# Mutating an antibody Fv against a carrier domain-containing protein

The starting design is an antibody Fv whose heavy chain (HC) sits against a short helix of the target, a carrier domain-containing protein from Pseudomonadota, while its light chain (LC) reaches over the neighboring loops. Nobody has measured binding here, so every structure and effect described is a computational prediction.

Target sequence: MDKIRAFIEEQFLVEFDDDDFPEDTNLFKEGVMDSFGYVQLCRFLEREFAITFTEAEMTGNVLVSLSQIRDTVAAKLKQNG

Starting design: VH: EVQLLESGGGLVQPGGSLRLSCAASGFTFSDYGLSWVRQAPGKGLELVSDIQGLGILGATYYSDSVKDRFTISRDDSKNTLYLQMNSLRAEDTAVYYCTVILFGYLYYWGQGTLVTVSS VL: DIQLTQSPSSLSASVGDRVTITCRASQSRYKNRRNVVHWYQQKPGKAPKLLIYRDSNLQSGVPSRFSGSGSGTDFTLTISSLQPEDFATYYCQHSFGRYSTFGGGTKVEIK

Here is the predicted structure of the unmutated complex.
């Protein structure tokens, strides 16, 4: 799961910090992530963890923070097996 | 190859309306944010509006100079970006460029369409 | 919001000259992150084209005589040996996701 944090920090030029930029920060509301960046994040997650997102999952509000992304990936991995 | 072709520019009186279109090809249109950037004659570049793609459809931004007068929209089934311009003013006179957004920078630019607002 | 001050507004130079254009941001950080600047070239009657993204990365097809550098508030575009095709107007852009600001432009003219 540290790979998810590293990808986000590198691709979006952010540094997570408990005081200034916590892991529950909404990346869309803060203007950190645009739609292309979001697609690249989803493709990274699918490739790195061998999971598949549906269109409904990609348009939902479950992938808008690092903490939510970790929880969603963990749930998908538990489902697969 | 990526292609962006703007249309719908022309001469219009103050208070009038125009609708600009940008036909796109050569990429997965729905994956990308898109924007309109304008350039008044002899002046620099100004971001007018942008619209996000997939997953966050309808998320839009407007510069203060056009807010409540202009409406950006997209039709992913036609690979087309639109700008509805209402209540036009002389200061809206510019070449309007369609652009593709990639991580905040403007990766591809169309050739532009001229809008002239004059009595 | 970040404001960009681009200088000079114009310059005259000869083929072969080294040209330096600067872009200064009003703050060293924006929304708890450092500034990132992009550069565009525009020739008369043509659309701008991307030259350099994220401070120093050359866009595909851009000649290696172009370089970008900088951090904090000060960013620079350098042309190491000016060519006839480089006479154009150059713009810097600060972007942070969907928040974007352009510099005022620098016109590079033949001497």
């Amino acid at each position: 799961m540290d790979k998810i944090r590293a990808f986000i920090e590198e691709q979006f030029l952010v540094e997570f910090d408990d005081d200034d930029f916590p892991e529950d920060t909404n990346l869309f509301k803060e203007g950190v992530m645009d739609s292309f960046g979001y697609v690249q994040l989803c493709r990274f997650l699918e490739r790195e963890f061998a999971i598949t997102f549906t269109e409904a999952e990609m348009t939902g509000n479950v992938l808008v923070s690092l903490s939510q992304i970790r929880d969603t990936v963990a749930a998908k991995l538990k489902q697969n097996g | 190859e990526v292609q962006l072709l703007e249309s719908g520019g022309g001469l219009v009186q103050p208070g009038g309306s125009l609708r600009l279109s940008c036909a796109a090809s050569g990429f997965t249109f729905s994956d990308y944010g898109l924007s309109w950037v304008r350039q008044a004659p002899g002046k620099g570049l100004e971001l007018v509006s942008d619209i996000q793609g997939l997953g966050i459809l309808g998320a839009t931004y407007y510069s203060d100079s056009v807010k409540d007068r202009f409406t950006i929209s997209r039709d992913d089934s036609k690979n087309t970006l639109y700008l509805q311009m209402n209540s036009l003013r002389a200061e809206d006179t510019a070449v309007y460029y369609c652009t593709v957004i990639l991580f905040g920078y403007l990766y591809y630019w169309g050739q532009g369409t001229l809008v002239t607002v004059s009595s | 919001d970040i404001q960009l001050t681009q200088s000079p507004s114009s310059l005259s130079a000869s083929v072969g000259d080294r040209v330096t254009i600067t872009c200064r941001a009003s703050q060293s950080r924006y929304k708890n992150r450092r500034n990132v600047v992009h550069w565009y070239q525009q020739k008369p009657g043509k659309a701008p084209k991307l030259l350099i993204y994220r401070d120093s990365n050359l866009q595909s097809g851009v000649p290696s005589r172009f370089s970008g550098s900088g951090s904090g508030t000060d960013f620079t575009l350098t042309i190491s040996s000016l060519q006839p095709e480089d006479f154009a107007t150059y713009y810097c852009q600060h972007s942070f996701g969907r928040y974007s600001t352009f510099g005022g432009g620098t016109k590079v003219e033949i001497k």

Numbering runs sequentially along each chain. Antibody residues carry HC or LC, and unprefixed residues belong to the target.

HC Phe103 lies against Phe12, Phe36 and Gly37, and its backbone and that of HC Gly104 hydrogen-bond to Asp34. HC Tyr32 and HC Leu102 also touch Phe36, HC Gln52 bonds to Ser35, and HC Ile56 rests on Phe28. The light chain covers Leu13, Val14 and Val32. Each round is compared with the working design, the best one so far.

## Round 1: LC Arg33Ile

LC Arg33Ile is predicted to leave the stability of the complex essentially unchanged, and is not kept. Both residues lie against Val14 and Val32, suggesting that this CDR-L1 position contributes through nonpolar contact, which arginine's long stem and isoleucine can both supply.

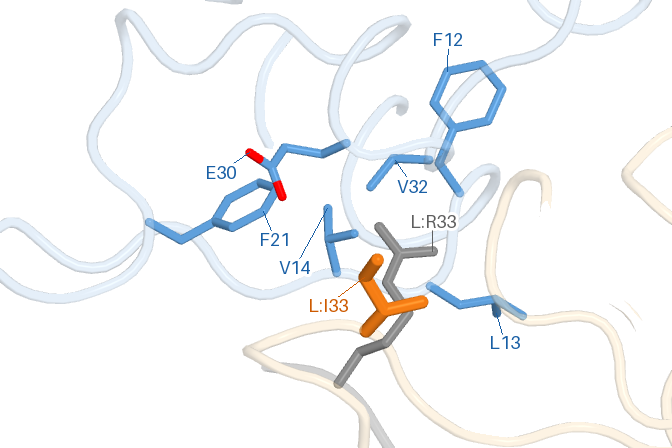
LC Arg33Ile near Val14 and Val32, with the old side chain in gray, the new one in orange and target residues in blue. Only one of the repeated predictions is pictured each time, with dashes for its possible hydrogen bonds; the discussion ignores those that don't recur across predictions.

## Round 2: HC Asp31Met + HC Ile56Lys

This pair makes no appreciable difference to predicted stability and is set aside. In CDR-H1, methionine keeps the Val39 contact but loses the backbone hydrogen bond to Phe36. In CDR-H2, lysine leaves Phe28 and only grazes Thr59. The contacts don't explain why these losses are tolerated.

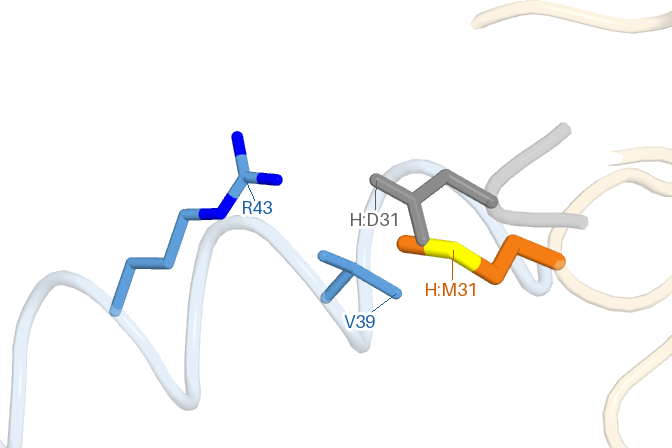
HC Asp31Met beside Val39 and Arg43.

## Round 3: HC Ile56Arg

With HC Ile56Arg, predicted stability again holds level, so the starting design stays. Arginine trades Phe28 for Thr59 and Gly60, bonding to the Thr59 backbone. HC Leu57 takes over contact with Phe28, which may compensate.

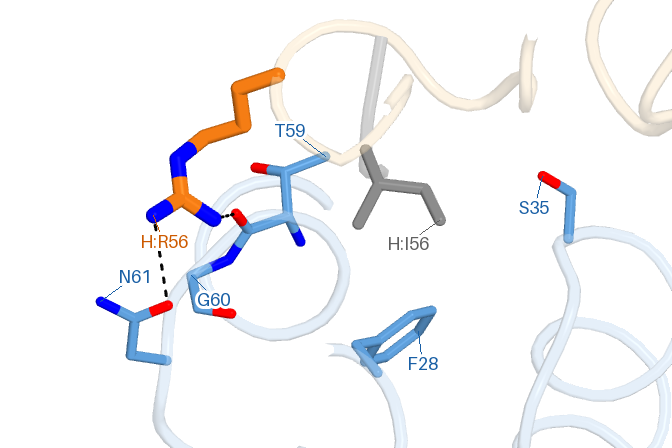
HC Ile56Arg with Phe28, Thr59 and Gly60.

## Round 4: HC Phe103Tyr

HC Phe103Tyr is predicted to stabilize the complex and enters the working design. The CDR-H3 ring still meets Phe12, Phe36 and Gly37, and the backbone still bonds to Asp34. Tyrosine adds a hydrogen bond to Gln11, so the gain probably comes from its hydroxyl finding a polar partner without disturbing the aromatic packing.

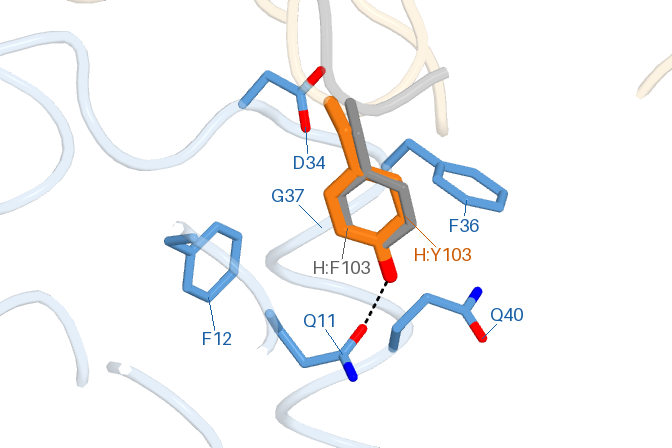
HC Phe103Tyr among Gln11, Phe12, Phe36 and Gly37.

## Round 5: HC Gly53Tyr + HC Tyr103Lys + LC Val36Met

Together these mutations are predicted to destabilize the complex, and they are dropped. HC Tyr53 retains the backbone bond to Ser35 and adds contact with Tyr38 and Val39. However, HC Lys103 keeps only its backbone bond to Asp34, and LC Met36 comes away from Leu13. Losing the ring at HC 103 is a plausible cause, though it isn't isolated here.

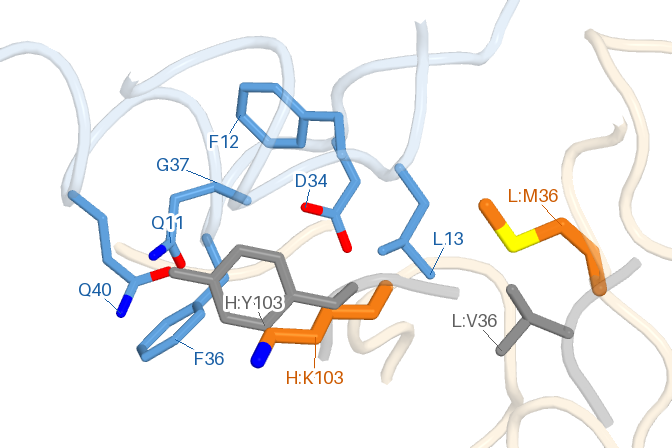
HC Tyr103Lys and LC Val36Met with Phe12, Leu13 and Phe36.

## Round 6: HC Asp31Trp + LC Lys31Asn

The predicted effect of this pair is neutral, and neither mutation is retained. Tryptophan preserves the Phe36 bond and Val39 contact and also reaches Arg43. In CDR-L1, asparagine replaces a salt bridge to Glu30 with a hydrogen bond. The changes may offset each other, or both may matter little.

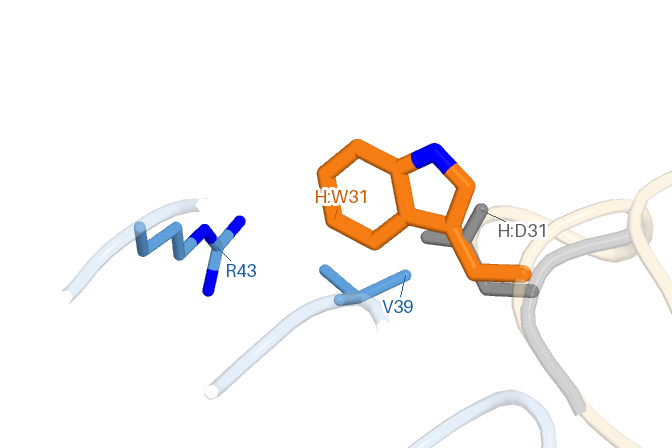
HC Asp31Trp next to Val39 and Arg43.

## Round 7: HC Gly33Asn + LC Lys31Tyr + LC Asn32Leu

This combination is predicted to destabilize the complex and is discarded. HC Asn33 gains hydrogen bonds to Ser35, where glycine made little contact. LC Tyr31 gives up the Glu30 salt bridge and takes over the Glu15 backbone bond and Phe21 contact from LC 32, whose leucine now meets Leu13.

The bridge from LC Arg29 to Glu15 and the bond from HC Tyr103 to Gln11 also vanish. These polar losses may outweigh the gains.

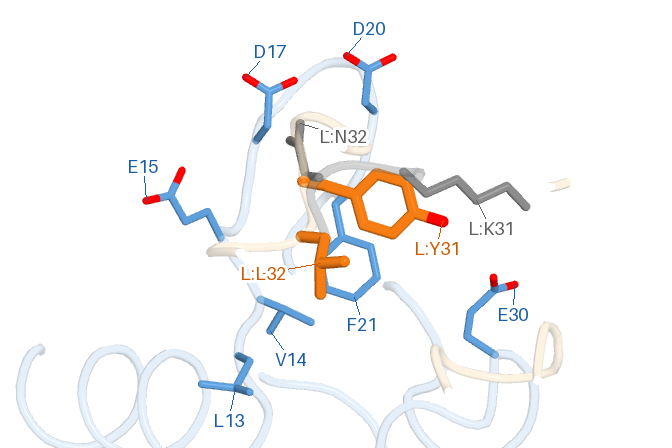
LC Asn32Leu and LC Lys31Tyr with Leu13, Glu15, Phe21 and Glu30.

## Round 8: HC Leu54Lys + HC Leu57Gln

These two CDR-H2 mutations are predicted to stabilize the complex, and both are carried forward. HC Leu54 lay against Ser35, Tyr38 and Val39, whereas lysine reaches Thr59 and forms a salt bridge with Glu55. HC Leu57 had no consistent partner, but glutamine hydrogen-bonds to Asn61.

HC Asp31 also gains a salt bridge to Arg43. Polar side chains seem to suit this edge of the site, although neither mutation can take the credit alone.

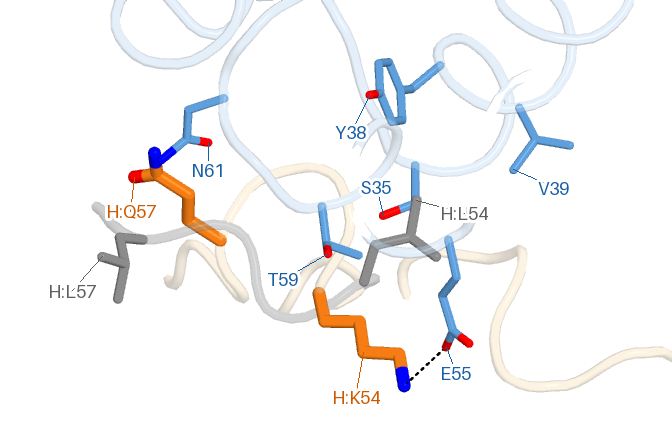
HC Leu54Lys and HC Leu57Gln with Tyr38, Glu55, Thr59 and Asn61.

## Round 9: HC Tyr103Gln + LC Arg33Met

This pair is predicted to destabilize the complex severely and is rejected. Glutamine keeps Phe12 and bonds to the backbone of Val32 and Asp34, but loses Gln11, Phe36 and Gly37. Methionine still covers Val14 and Val32 while losing arginine's bond to the Glu30 backbone. Since isoleucine was tolerated at LC 33, the missing ring is the likelier cause.

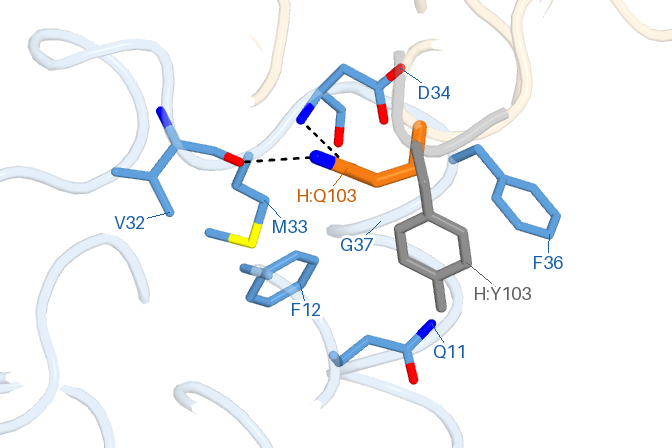
HC Tyr103Gln with Phe12, Val32, Asp34 and Phe36.

## Round 10: HC Gly55Pro

On its own, HC Gly55Pro is predicted to destabilize the complex, so glycine stays. Proline rests on Tyr38, which glycine only brushed, but HC Ile56 loses Tyr38 and HC Gln57 loses its bond to Asn61. Proline's restricted backbone may keep CDR-H2 from placing these neighbors well.

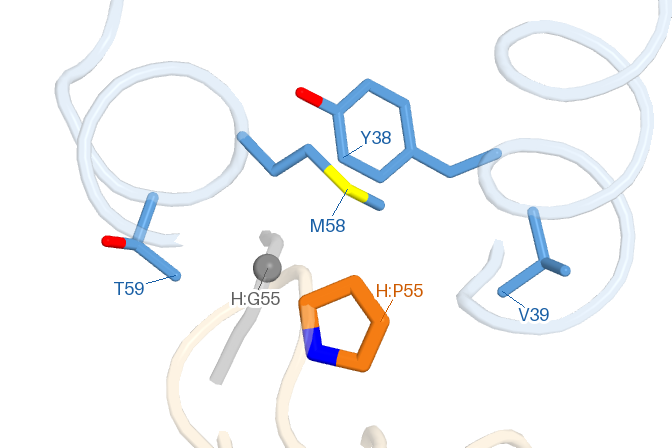
HC Gly55Pro near Tyr38, Met58 and Thr59.

## Round 11: HC Tyr32Arg + LC Gly97Leu

The pair is predicted to destabilize the complex and goes no further. Arginine still touches Phe36, and the CDR-L3 leucine reaches Asp34, where glycine only skimmed Gly31 and Val32. HC Asp31 loses its links to Phe36 and Arg43, and HC Ile56 leaves Tyr38. Arginine may be a poorer partner for Phe36, or leucine a poor neighbor for an acid.

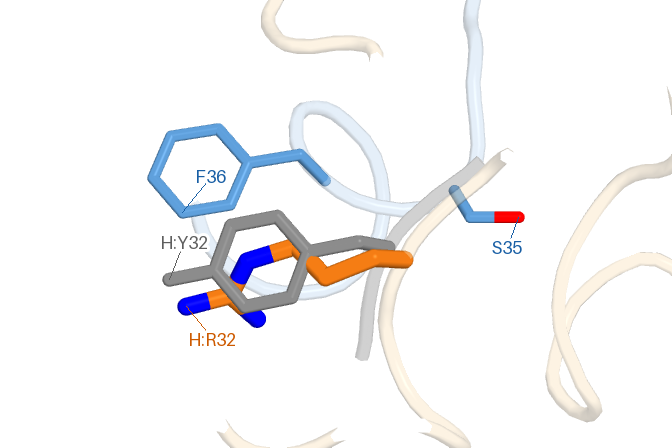
HC Tyr32Arg beside Ser35 and Phe36.

## Round 12: HC Ile56Leu + HC Gly104Tyr

These mutations are predicted to stabilize the complex and join the working design. Leucine keeps Phe28, Asp34 and Tyr38 and adds Ser35. In CDR-H3, tyrosine retains glycine's backbone bond to Asp34, spreads over Gly31, Met33 and Asp34, and bonds to the Met33 backbone.

HC Gln52 and HC Ala59 also meet Phe28, while HC Asp31 loses its Phe36 bond. Filling the space beside HC 104 looks like the larger contribution, but that is an inference.

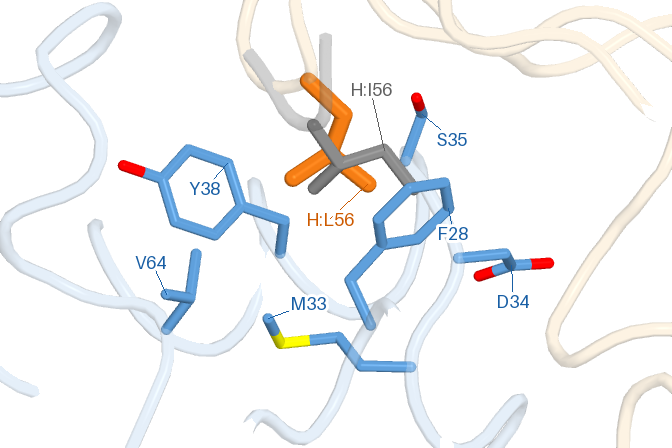
HC Ile56Leu with Phe28, Asp34, Ser35 and Tyr38.

## Round 13: LC Arg33Asp

LC Arg33Asp is predicted to destabilize the complex sharply and is not adopted. Arginine covered Val14 and Val32 and bonded to the Glu30 backbone, while aspartate holds no lasting contact. The damage spreads along CDR-L1: LC Arg29 and LC Lys31 lose their salt bridges, and LC Asn32 loses its backbone pairing with Glu15.

A short, negative side chain probably suits neither the valines nor the acids around them. Lost positive charge alone is an unlikely explanation, given the isoleucine result.

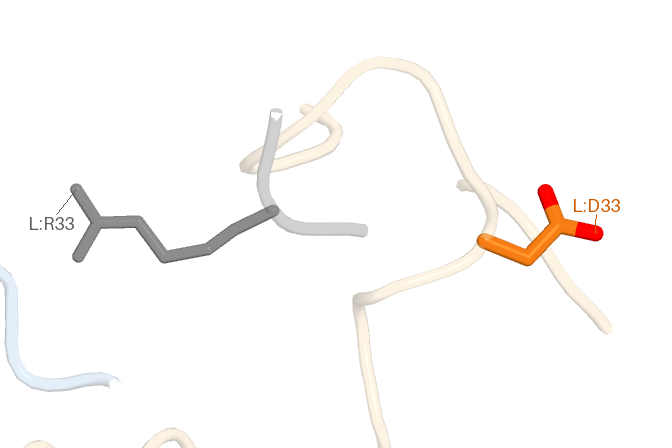
LC Arg33Asp, with the old binder laid onto the new pose and no target residue close enough to draw.

## Round 14: HC Asp31Lys + LC Asn32Tyr + LC Arg54Asn

All three together are predicted to destabilize the complex, leaving the working design as it was. HC Lys31 keeps Val39. LC Tyr32 retains Phe21 and the backbone pairing with Glu15, but loses asparagine's other Glu15 contacts. In CDR-L2, the shorter LC Asn54 loses the bond to the Gln11 backbone and hardly reaches Leu13. The light-chain losses offer the most evident explanation.

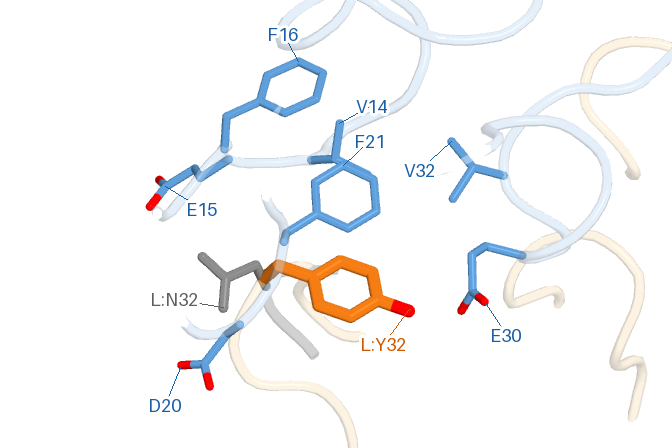
LC Asn32Tyr with Glu15, Asp20 and Phe21.

## Round 15: HC Gly33Glu + LC Arg33Gln

This pair is predicted to destabilize the complex drastically and is abandoned. No reliable binding arrangement emerges, so the new contacts can't be interpreted. Glutamate might crowd Ser35, which HC Gly33 just reached, and glutamine might cover Val14 and Val32 poorly, but both ideas are guesses.

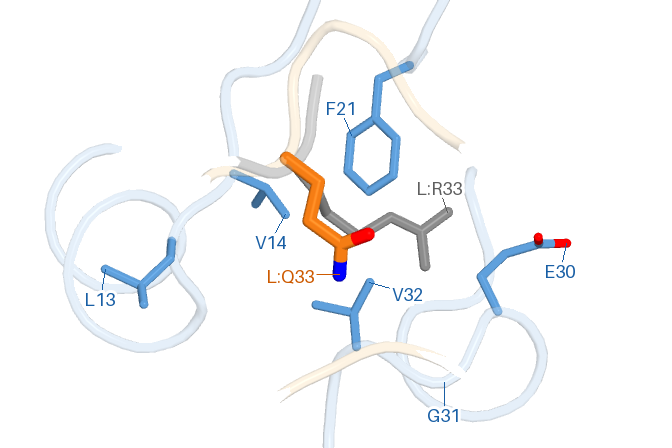
LC Arg33Gln with Val14, Glu30 and Val32.

## Round 16: LC Tyr30Arg + LC Asn32Arg + LC Arg33Ile

This CDR-L1 trio is predicted to stabilize the complex and becomes part of the working design. LC Tyr30 had no steady partner, while its arginine replacement bridges to Glu30, bonds to the Asp20 backbone and touches Phe21. LC Arg32 keeps asparagine's backbone pairing with Glu15 and adds salt bridges to Glu15, Asp17 and Asp20. LC Ile33 keeps Val32, swaps Val14 for Phe21 and gives up the Glu30 backbone bond.

LC Arg29 and LC Lys31 lose their earlier bridges. Because isoleucine alone was neutral in the starting design, the two arginines facing this acidic patch probably supply the gain.

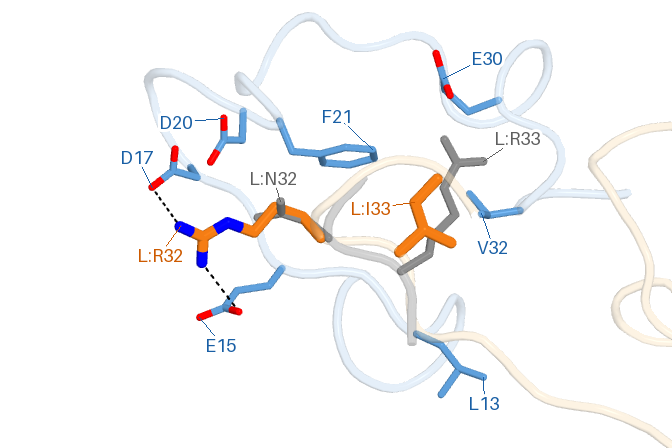
LC Asn32Arg and LC Arg33Ile with Glu15, Asp17, Asp20, Phe21 and Val32.

## Round 17: HC Tyr103Pro

HC Tyr103Pro is predicted to destabilize the complex, so tyrosine remains. Proline touches Phe36 and Arg43 but loses Gln11, Phe12 and Gly37. Having no backbone NH, it also cannot donate a hydrogen bond to Asp34. HC Tyr32 shifts from Phe36 to Val39 and Arg43. This single mutation supports the idea that the site prefers an aromatic ring on an ordinary backbone.

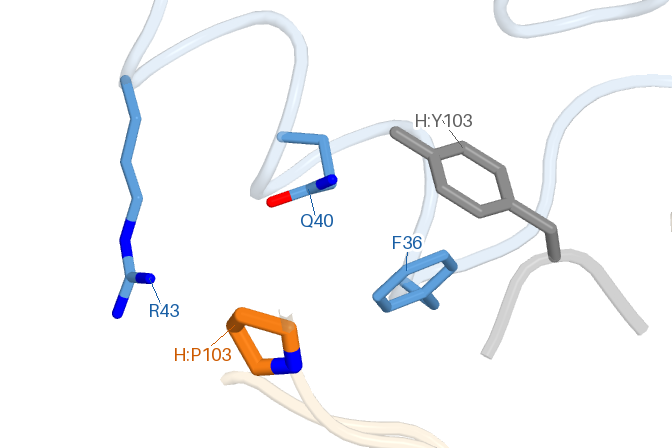
HC Tyr103Pro near Phe36, Gln40 and Arg43, with the old binder laid onto the new pose.

## Round 18: HC Leu56Ile + LC Arg32Gly + LC Arg54His

These three are predicted to destabilize the complex and are left out. Isoleucine loses Ser35, and histidine keeps Leu13 without the Gln11 backbone bond. Glycine preserves the backbone pairing with Glu15 but forfeits Phe21 and the salt bridges to Glu15, Asp17 and Asp20. That loss seems the main cost, which a restored bridge from LC Lys31 to Glu30 apparently can't cover.

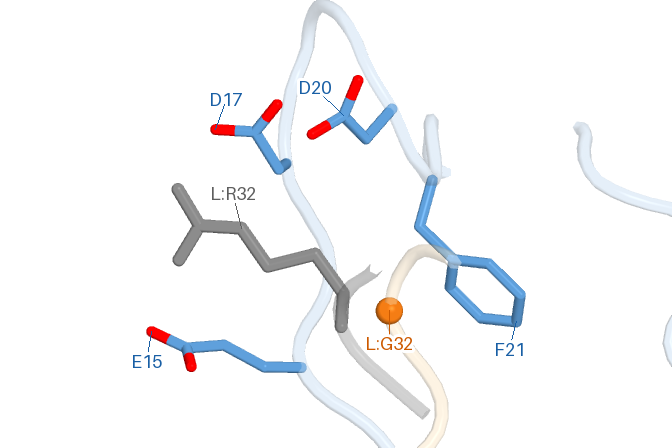
LC Arg32Gly with Glu15, Asp17, Asp20 and Phe21.

## The resulting design

The best design comes from round 16 and is predicted to form a far more stable complex than the starting one, with a confidently modelled interface. It carries HC Leu54Lys + Ile56Leu + Leu57Gln + Phe103Tyr + Gly104Tyr and LC Tyr30Arg + Asn32Arg + Arg33Ile.

Final sequence: VH: EVQLLESGGGLVQPGGSLRLSCAASGFTFSDYGLSWVRQAPGKGLELVSDIQGKGLQGATYYSDSVKDRFTISRDDSKNTLYLQMNSLRAEDTAVYYCTVILYYYLYYWGQGTLVTVSS VL: DIQLTQSPSSLSASVGDRVTITCRASQSRRKRIRNVVHWYQQKPGKAPKLLIYRDSNLQSGVPSRFSGSGSGTDFTLTISSLQPEDFATYYCQHSFGRYSTFGGGTKVEIK

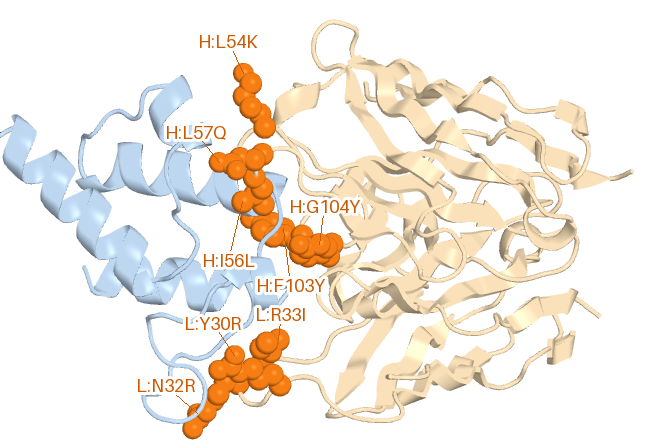
The final complex, with the target in pale blue, the binder in pale orange and side chains that differ from the start as orange spheres.

## What this target wants

The predictions favor an aromatic center. Tyrosine at HC 103 covers Phe12, Phe36 and Gly37 and bonds to Gln11, tyrosine at HC 104 covers the Gly31 to Asp34 loop, and both backbones bond to Asp34.

Around it, they favor positive charge facing the target's acids: arginines at LC 30 and LC 32 for Glu15, Asp17, Asp20 and Glu30, and lysine at HC 54 for Glu55. LC 33 suits isoleucine or arginine against Val32, and LC Arg54 reaches both Gln11 and Leu13. In CDR-H2, HC Gln52 holds Ser35, HC Leu56 lies on Phe28 and Tyr38, and HC Gln57 ends up bonded to the Thr59 backbone. Many of these were changed only in groups, so their individual contributions are uncertain.

The clearest things to avoid, according to the predictions, are aspartate at LC 33 and proline at HC 55 or HC 103. Designs with lysine or glutamine at HC 103, a larger residue than glycine at HC 33, or a shorter one than arginine at LC 54 also fare worse, though always alongside other mutations.